# Minibinder replacements against an aminoglycoside phosphotransferase domain

The target was an aminoglycoside phosphotransferase domain-containing protein from a Chloroflexota bacterium.

Target sequence: MSWAGTVWRLAVADRTVFVKRAADLAGERDRLAWLEGSWPVPEVIGFFHEADDDWLVTHAVLGVPMFHESVGWDPVQVANKLGQILRKLHATEATDCPFGVKKPGHVLIHGDYCLPNVLVHRGELSGLVDVGGAGLGNPEADLAAGVWTLQYNYGKGFGSAFLDAYGWPPMTEQALEKLRRKYAR

Starting binder: MEPIYTREVKLSDEEKVTIEVFSDNYSEEDQIKAIEALVRLGIIDPDSVNWEDVKEQLRKLIKEQ

Folding the sequences together gives this model.
């Protein structure tokens, strides 16, 4: 895996925070700030630059990645919920979004819509994390990532449930594979 | 998504920090810098930290990974 940065989770007294260090985190900071209030994202509590690195500190959001065993969902339940959440994200009114490319057909996307980045608590969405690519973009980018992350974690057979829950027209297995391949992995 | 390391470091007799690390490419200095970031932002009181004890604890824990 290519090093992009370092992430720590620190708990002290009654506070839990994430500390992220990388060469360029200003874009993620700005996206977190813009998304706050509309979507559950980590609250930014500090940002500074030191010794060629940006340091981004956020409050930890409650919850665990939605595929974590403690959630108790089988793969079909995960696929359905993943699709339902994405449908709502892409339906967000984002006319004033300053990130990405504004053009017909573009919607507010996550930019790396994979299972580790979607947190749940007590069966409900509690956090979207790793939003450094969020902004106005082609919805297929998030759909490709969603199909990819389901296949990576569970094997074939769950992309159709994800797309159906999202509201995308049914696809053949060949079309699903073509979509999945658009994710850069 | 699971941390690679989970560490408990005593800052003083009264306060500790639990550190979960999600990357295996780091150093003792990097973990000290993460704690220093929290001091800089006012999350940790600088007067509550025995830095020599913190550094010694981190050296032992990192060498044991």
């Amino acid at each position: 895996m290519s090093w992009a940065g370092t992430v720590w989770r620190l708990a002290v007294a009654d506070r839990t925070v994430f500390v992220k260090r990388a060469a360029d985190l200003a874009g993620e900071r700005d996206r977190l700030a813009w998304l706050e209030g509309s979507w559950p994202v980590p609250e930014v509590i500090g940002f500074f630059h030191e010794a060629d690195d940006d340091w981004l500190v956020t409050h930890a959001v409650l919850g665990v990645p939605m595929f974590h065993e403690s959630v108790g969902w089988d793969p079909v339940q995960v696929a359905n919920k993943l699709g339902q959440i994405l449908r709502k994200l892409h339906a967000t009114e984002a006319t004033d979004c300053p990130f990405g490319v504004k053009k017909p057909g573009h919607v507010l996307i996550h930019g790396d819509y994979c299972l580790p980045n979607v947190l749940v608590h007590r069966g409900e969405l509690s956090g979207l994390v790793d939003v450094g690519g969020a902004g106005l973009g082609n919805p297929e980018a998030d759909l490709a990532a969603g199909v990819w992350t389901l296949q990576y974690n569970y094997g074939k057979g769950f992309g159709s449930a994800f797309l159906d829950a999202y509201g995308w027209p049914p696809m053949t297995e060949q079309a699903l594979e073509k979509l999945r391949r658009k994710y850069a992995r | 998504m699971e941390p690679i390391y989970t560490r408990e470091v005593k800052l003083s007799d009264e306060e500790k920090v639990t550190i979960e690390v999600f990357s295996d490419n780091y150093s003792e200095e990097d973990q000290i810098k993460a704690i220093e970031a929290l001091v800089r932002l006012g999350i940790i009181d600088p007067d509550s930290v025995n830095w020599e004890d913190v550094k010694e604890q981190l050296r032992k824990l990192i060498k044991e990974q």

All structures and binding effects were computational predictions, with no experimental measurements behind them.

## Trial 1

The replacement was L to R at position 38, where the binder's helix rested against target L10 and V17. Interaction with the target was predicted to be strongly disfavored, so the starting design remained the current lead. No reliable bound arrangement emerged, probably because a long, charged side chain suited this hydrophobic patch poorly.

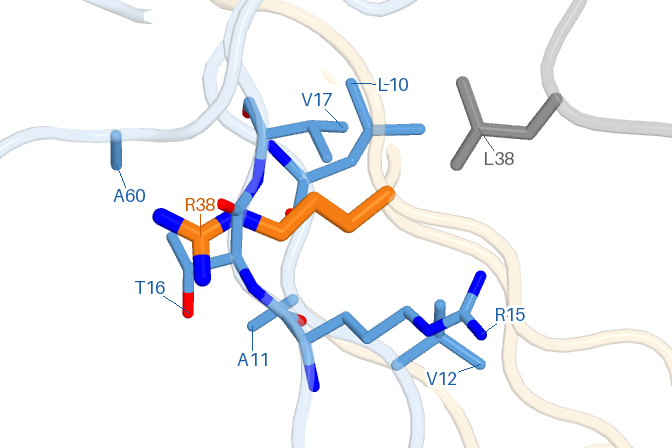
L to R at position 38, overlaid on the earlier pose near target L10 and V17, with the old side chain gray, the new one orange and target residues blue. Here and below, any dashes link polar atoms that lie close in one sampled model; the text goes by what most predictions agree on, which may be fewer bonds.

## Trial 2

Three binder loop residues changed: E to N at position 2, N to Y at position 25 and I to E at position 44. E2 had hydrogen-bonded to target H68, N25 had grazed T6, and I44 had contacted V12. The resulting binder was predicted to hold the target far more loosely than the current lead. Its placement was uncertain. Charge beside target V12 was a plausible cause, though it was not isolated.

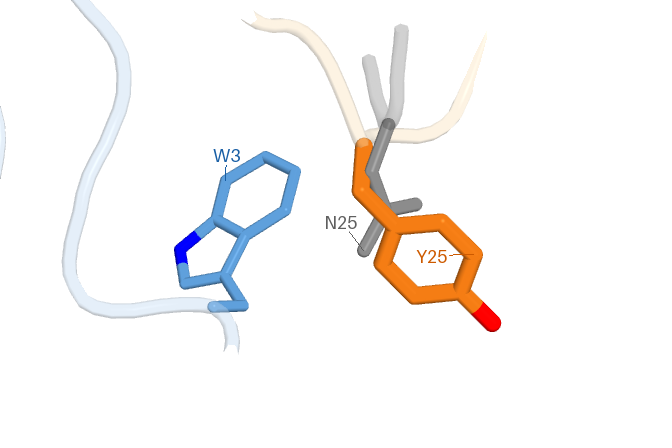
N to Y at position 25, overlaid on the earlier pose near target W3.

## Trial 3

This trial combined L to T at position 11, Q to H at position 31 and L to Q at position 41. Binder L11 (first strand) and Q31 (helix) had only brushed target V12 and W8, respectively, while helical L41 lay against G46 and V57. Predicted affinity dropped sharply, and no dependable complex was obtained. Losing the hydrophobic packing of L41 may have mattered, but the three effects could not be separated.

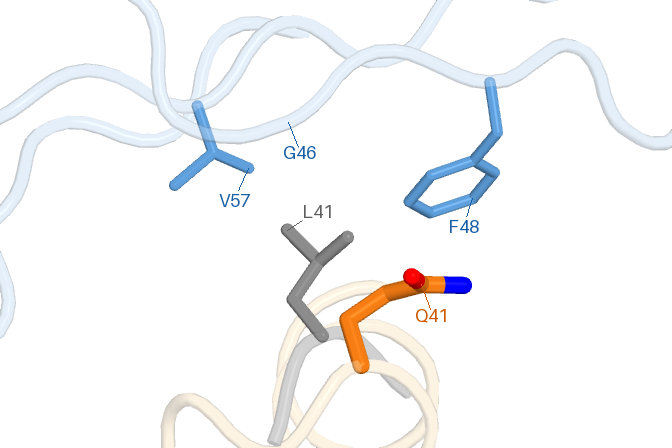
L to Q at position 41, overlaid on the earlier pose near target G46, F48 and V57.

## Trial 4

The replacements were V to R at position 17, T to F at position 18 and Y to I at position 26. In the binder's second strand, V17 had contacted target L10 and V12, and T18 had paired with the backbone of A11. Loop residue Y26 had no consistent contact. In this variant, the modelled association was much weaker than in the current lead, and the binding mode was unresolved. Arginine on a nonpolar surface was one possible cause among the three.

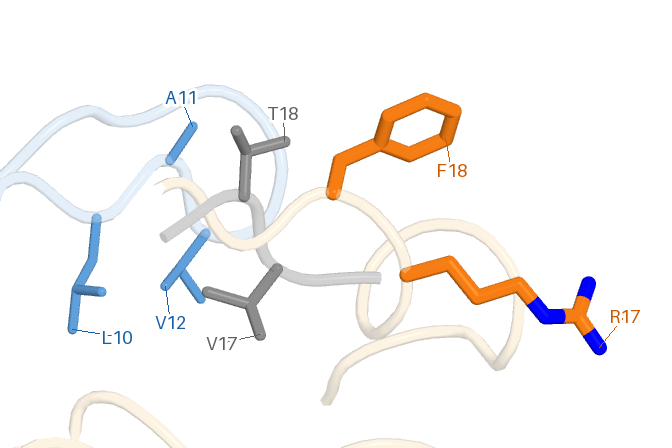
V to R at position 17 and T to F at position 18, beside target L10, A11 and V12.

## Trial 5

The replacement was D to N at position 30, a binder helix residue that touched target W8 and formed a salt bridge with R21. With asparagine in place, predicted binding stayed about level, and the current lead was retained. N30 still touched W8 and now hydrogen-bonded to R21, suggesting that a neutral polar partner could substitute for the charge.

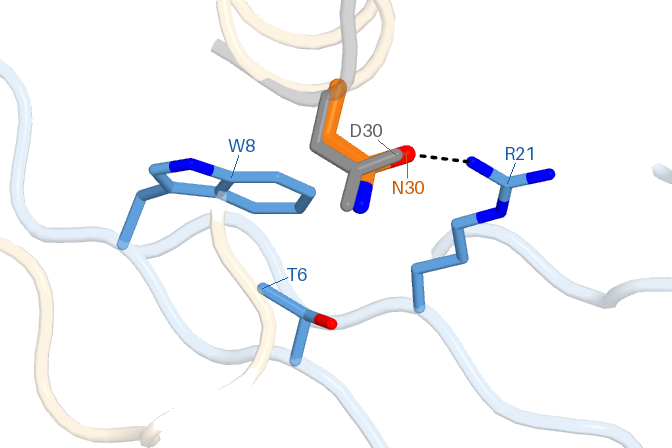
D to N at position 30, near target W8 and R21.

## Trial 6

This trial combined E to T at position 2, Y to E at position 26 and I to Y at position 35. Binder E2 had bonded to target H68, Y26 had lacked a stable partner, and helical I35 had skimmed L10. Following these replacements, the binder was expected to bind much less tightly.

E26 contacted target T6 and W8, hydrogen-bonding to the latter, and Y35 packed against L10. However, T2 made no lasting contact and binder E15 lost target V12. These mixed changes did not clearly explain the decline.

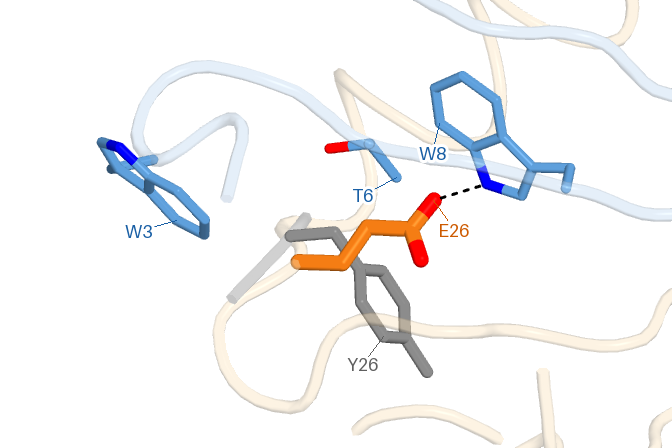
Y to E at position 26, near target T6 and W8.

## Trial 7

The replacement was E to S at position 2, the binder's hydrogen-bond partner for target H68. Predicted interaction was essentially unaffected, and the current lead stood. S2 made no persistent contact, so the H68 bond appeared dispensable, and its loss alone was unlikely to explain trials 2 and 6.

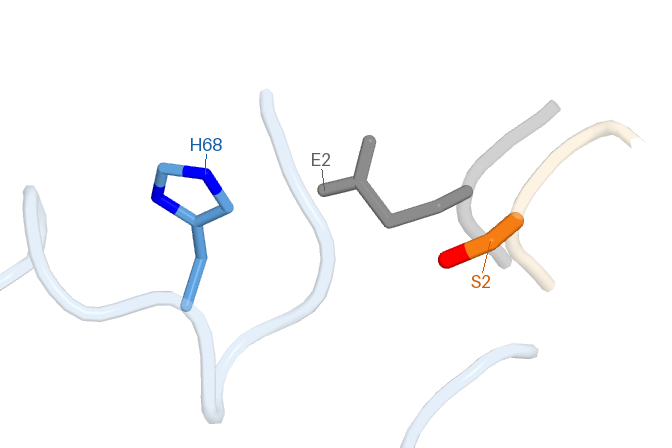
E to S at position 2, with target H68.

## Trial 8

The replacement was T to S at position 18, where the binder's backbone hydrogen-bonded to that of target A11. The variant was computed to bind about as tightly as the current lead and was not adopted. S18 kept the bond, which presumably had no need of threonine's methyl group.

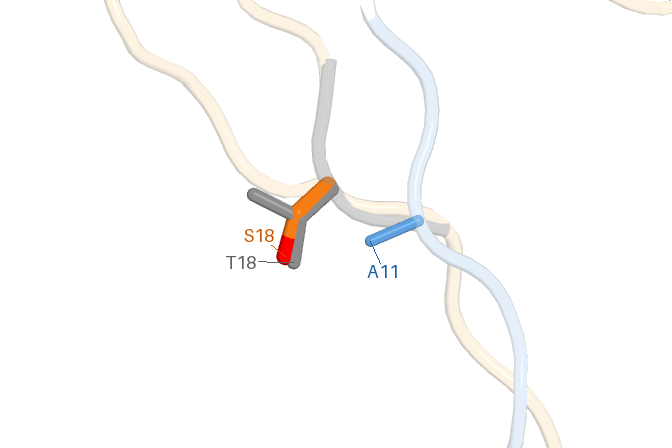
T to S at position 18, beside target A11.

## Trial 9

The replacement was E to Y at position 20, in the binder's second strand. E20 had engaged target R9 through backbone pairing, packing and a salt bridge. Predicted affinity rose, and this variant became the current lead.

Y20 gave up the salt bridge but preserved the other two interactions. Binder Y26 gained packing on target W8 and a hydrogen bond to the V7 backbone, while binder L41 reached F48. An aromatic ring can lie favorably against arginine, and here it may have helped seat the wider interface.

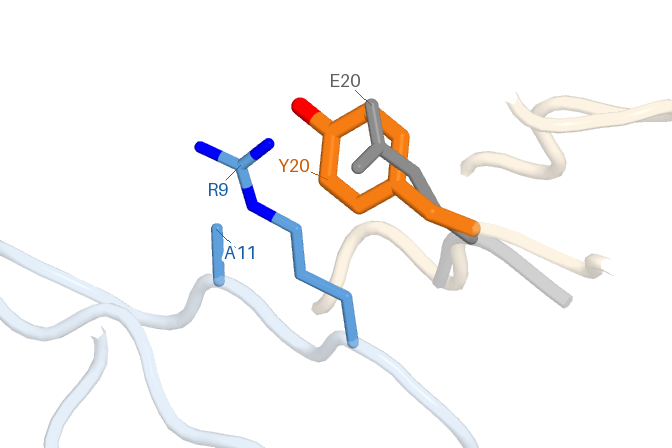
E to Y at position 20, near target R9 and A11.

## Trial 10

The replacement was F to Y at position 22, a binder loop residue resting on target R9. In this variant, the modelled association was about as strong as in the current lead, which was kept. Y22 retained R9 and added packing and backbone pairing with target V7, while binder L41 gained I45. Binder Y26 lost its V7 bond and binder A37 lost W55, so gains and losses may have cancelled.

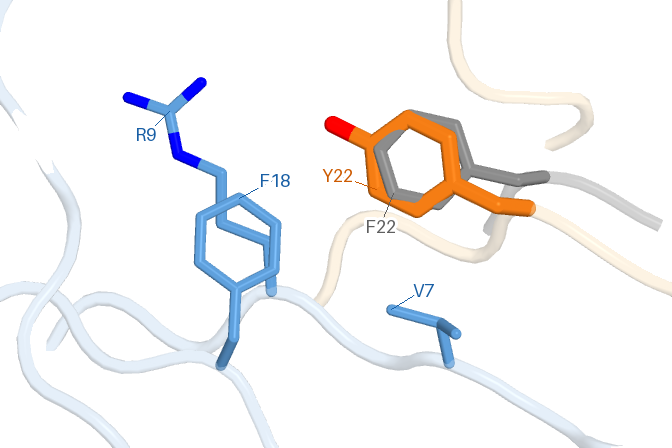
F to Y at position 22, near target V7 and R9.

## Trial 11

The replacements were E to M at position 2, Y to S at position 20 and I to K at position 44. These binder residues had engaged target H68, R9 and V12, respectively. With all three in place, predicted binding fell steeply, and no credible docked structure was found. Removing the ring beside R9 or putting charge beside V12 could each have contributed.

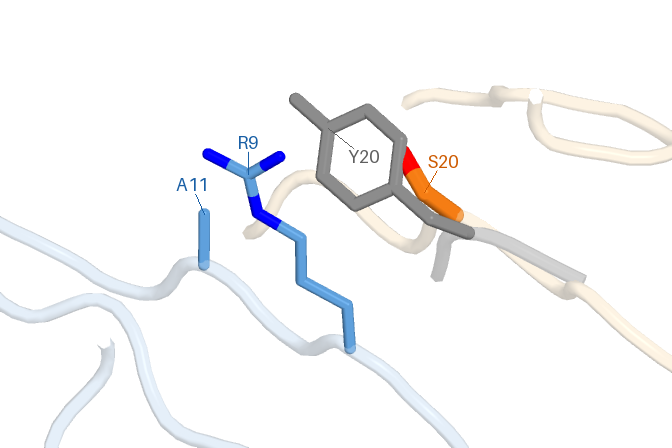
Y to S at position 20, overlaid on the earlier pose near target R9 and A11.

## Trial 12

The replacement was L to F at position 38, the binder helix residue against target L10 and V17. Following this change, the binder was expected to bind far less tightly. F38 kept both contacts and added V12, but binder E15 lost target V12, Y26 lost its V7 bond, and L41 lost F48. Together with trial 1, this suggested a site that required leucine's size and shape as well as its hydrophobicity.

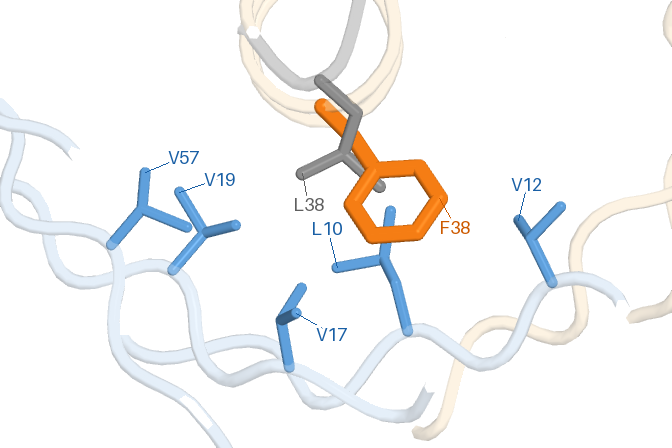
L to F at position 38, among target L10, V12 and V17.

## Trial 13

The replacement was A to R at position 34, where the binder's helix sat close against target W8 and L10. Interaction was predicted to be heavily disfavored, and the variant could not be placed reliably. A space filled by a methyl group probably could not accommodate arginine's bulk and charge.

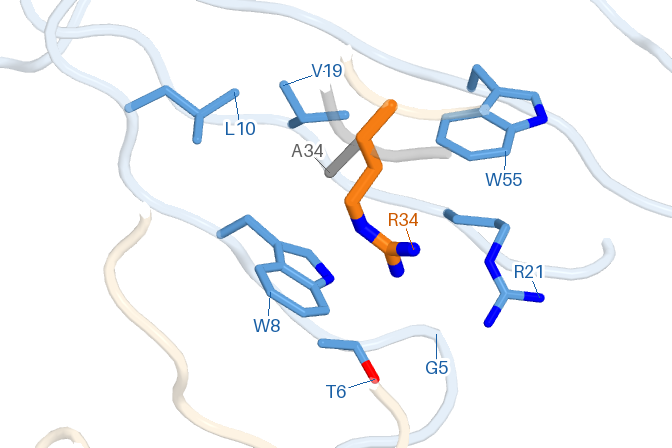
A to R at position 34, near target W8 and L10.

## Trial 14

This trial combined I to V at position 19, N to E at position 25 and Q to N at position 31. Binder strand residue I19 had contacted target L10, N25 had no regular partner, and Q31 had only grazed W8. The result was a tighter predicted binder, and all three replacements entered the current lead.

V19 kept L10, E25 remained unengaged, and N31 hydrogen-bonded to target W8, against which binder F22 now also packed. The two shorter side chains may have allowed a closer fit around W8, although no replacement was tested alone.

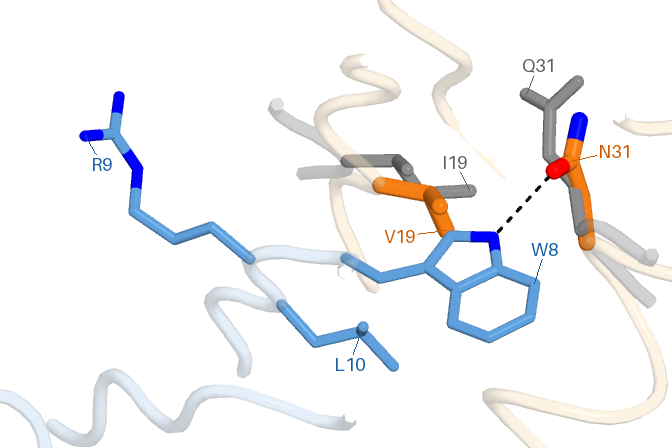
I to V at position 19 and Q to N at position 31, near target W8, R9 and L10.

## Trial 15

The replacement was V to I at position 21, a binder strand residue in marginal contact with target W8. Predicted affinity fell substantially, and the current lead was retained. I21 only brushed target V7 and W8, while binder F22 lost its packing on W8 and Y26 lost its packing on T6. The extra methyl group may have displaced the adjoining loop.

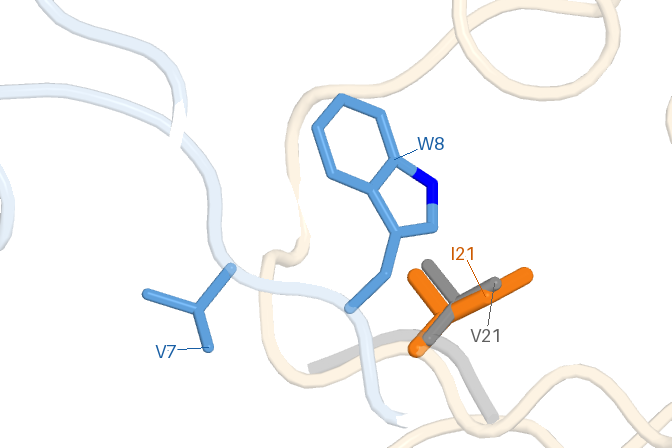
V to I at position 21, near target V7 and W8.

## Final design and target preferences

The best design came from trial 14 and carried V19, Y20, E25 and N31. Its interface was modelled with confidence, and its predicted binding was far stronger than that of the starting design.

Final binder: MEPIYTREVKLSDEEKVTVYVFSDEYSEEDNIKAIEALVRLGIIDPDSVNWEDVKEQLRKLIKEQ

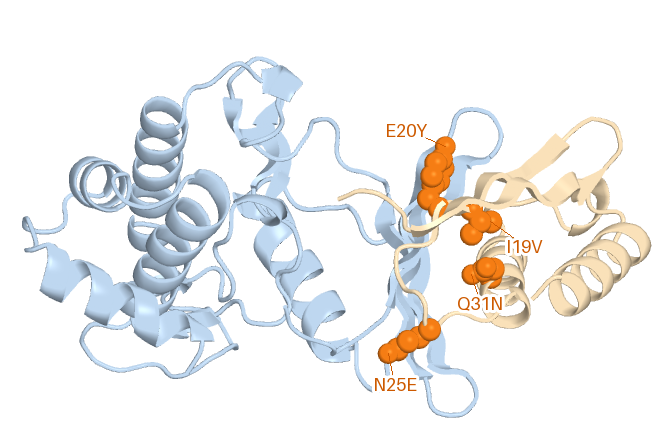
The final complex, with the target pale blue, the binder pale orange and the side chains that differ from the start as orange spheres.

The predictions favored a binder strand paired with target R9 and A11 through the backbones of positions 20 and 18. Tyrosine was preferred to glutamate at 20, while threonine or serine served at 18. Around target W8, the best design placed aromatic residues at 22 and 26 and a hydrogen-bonding asparagine at 31. Aspartate or asparagine at 30 suited target R21, and the bond from position 2 appeared optional.

The nonpolar target surface around L10, V12, V17, F48 and V57 was best met by compact hydrophobic residues: binder V17, V19, A34, L38, L41 and I44. The predictions argued most directly against arginine at 34 or 38, phenylalanine at 38 and isoleucine at 21. Polar or charged residues at 17, 41 and 44 also appeared best avoided, though that evidence came only from combined replacements.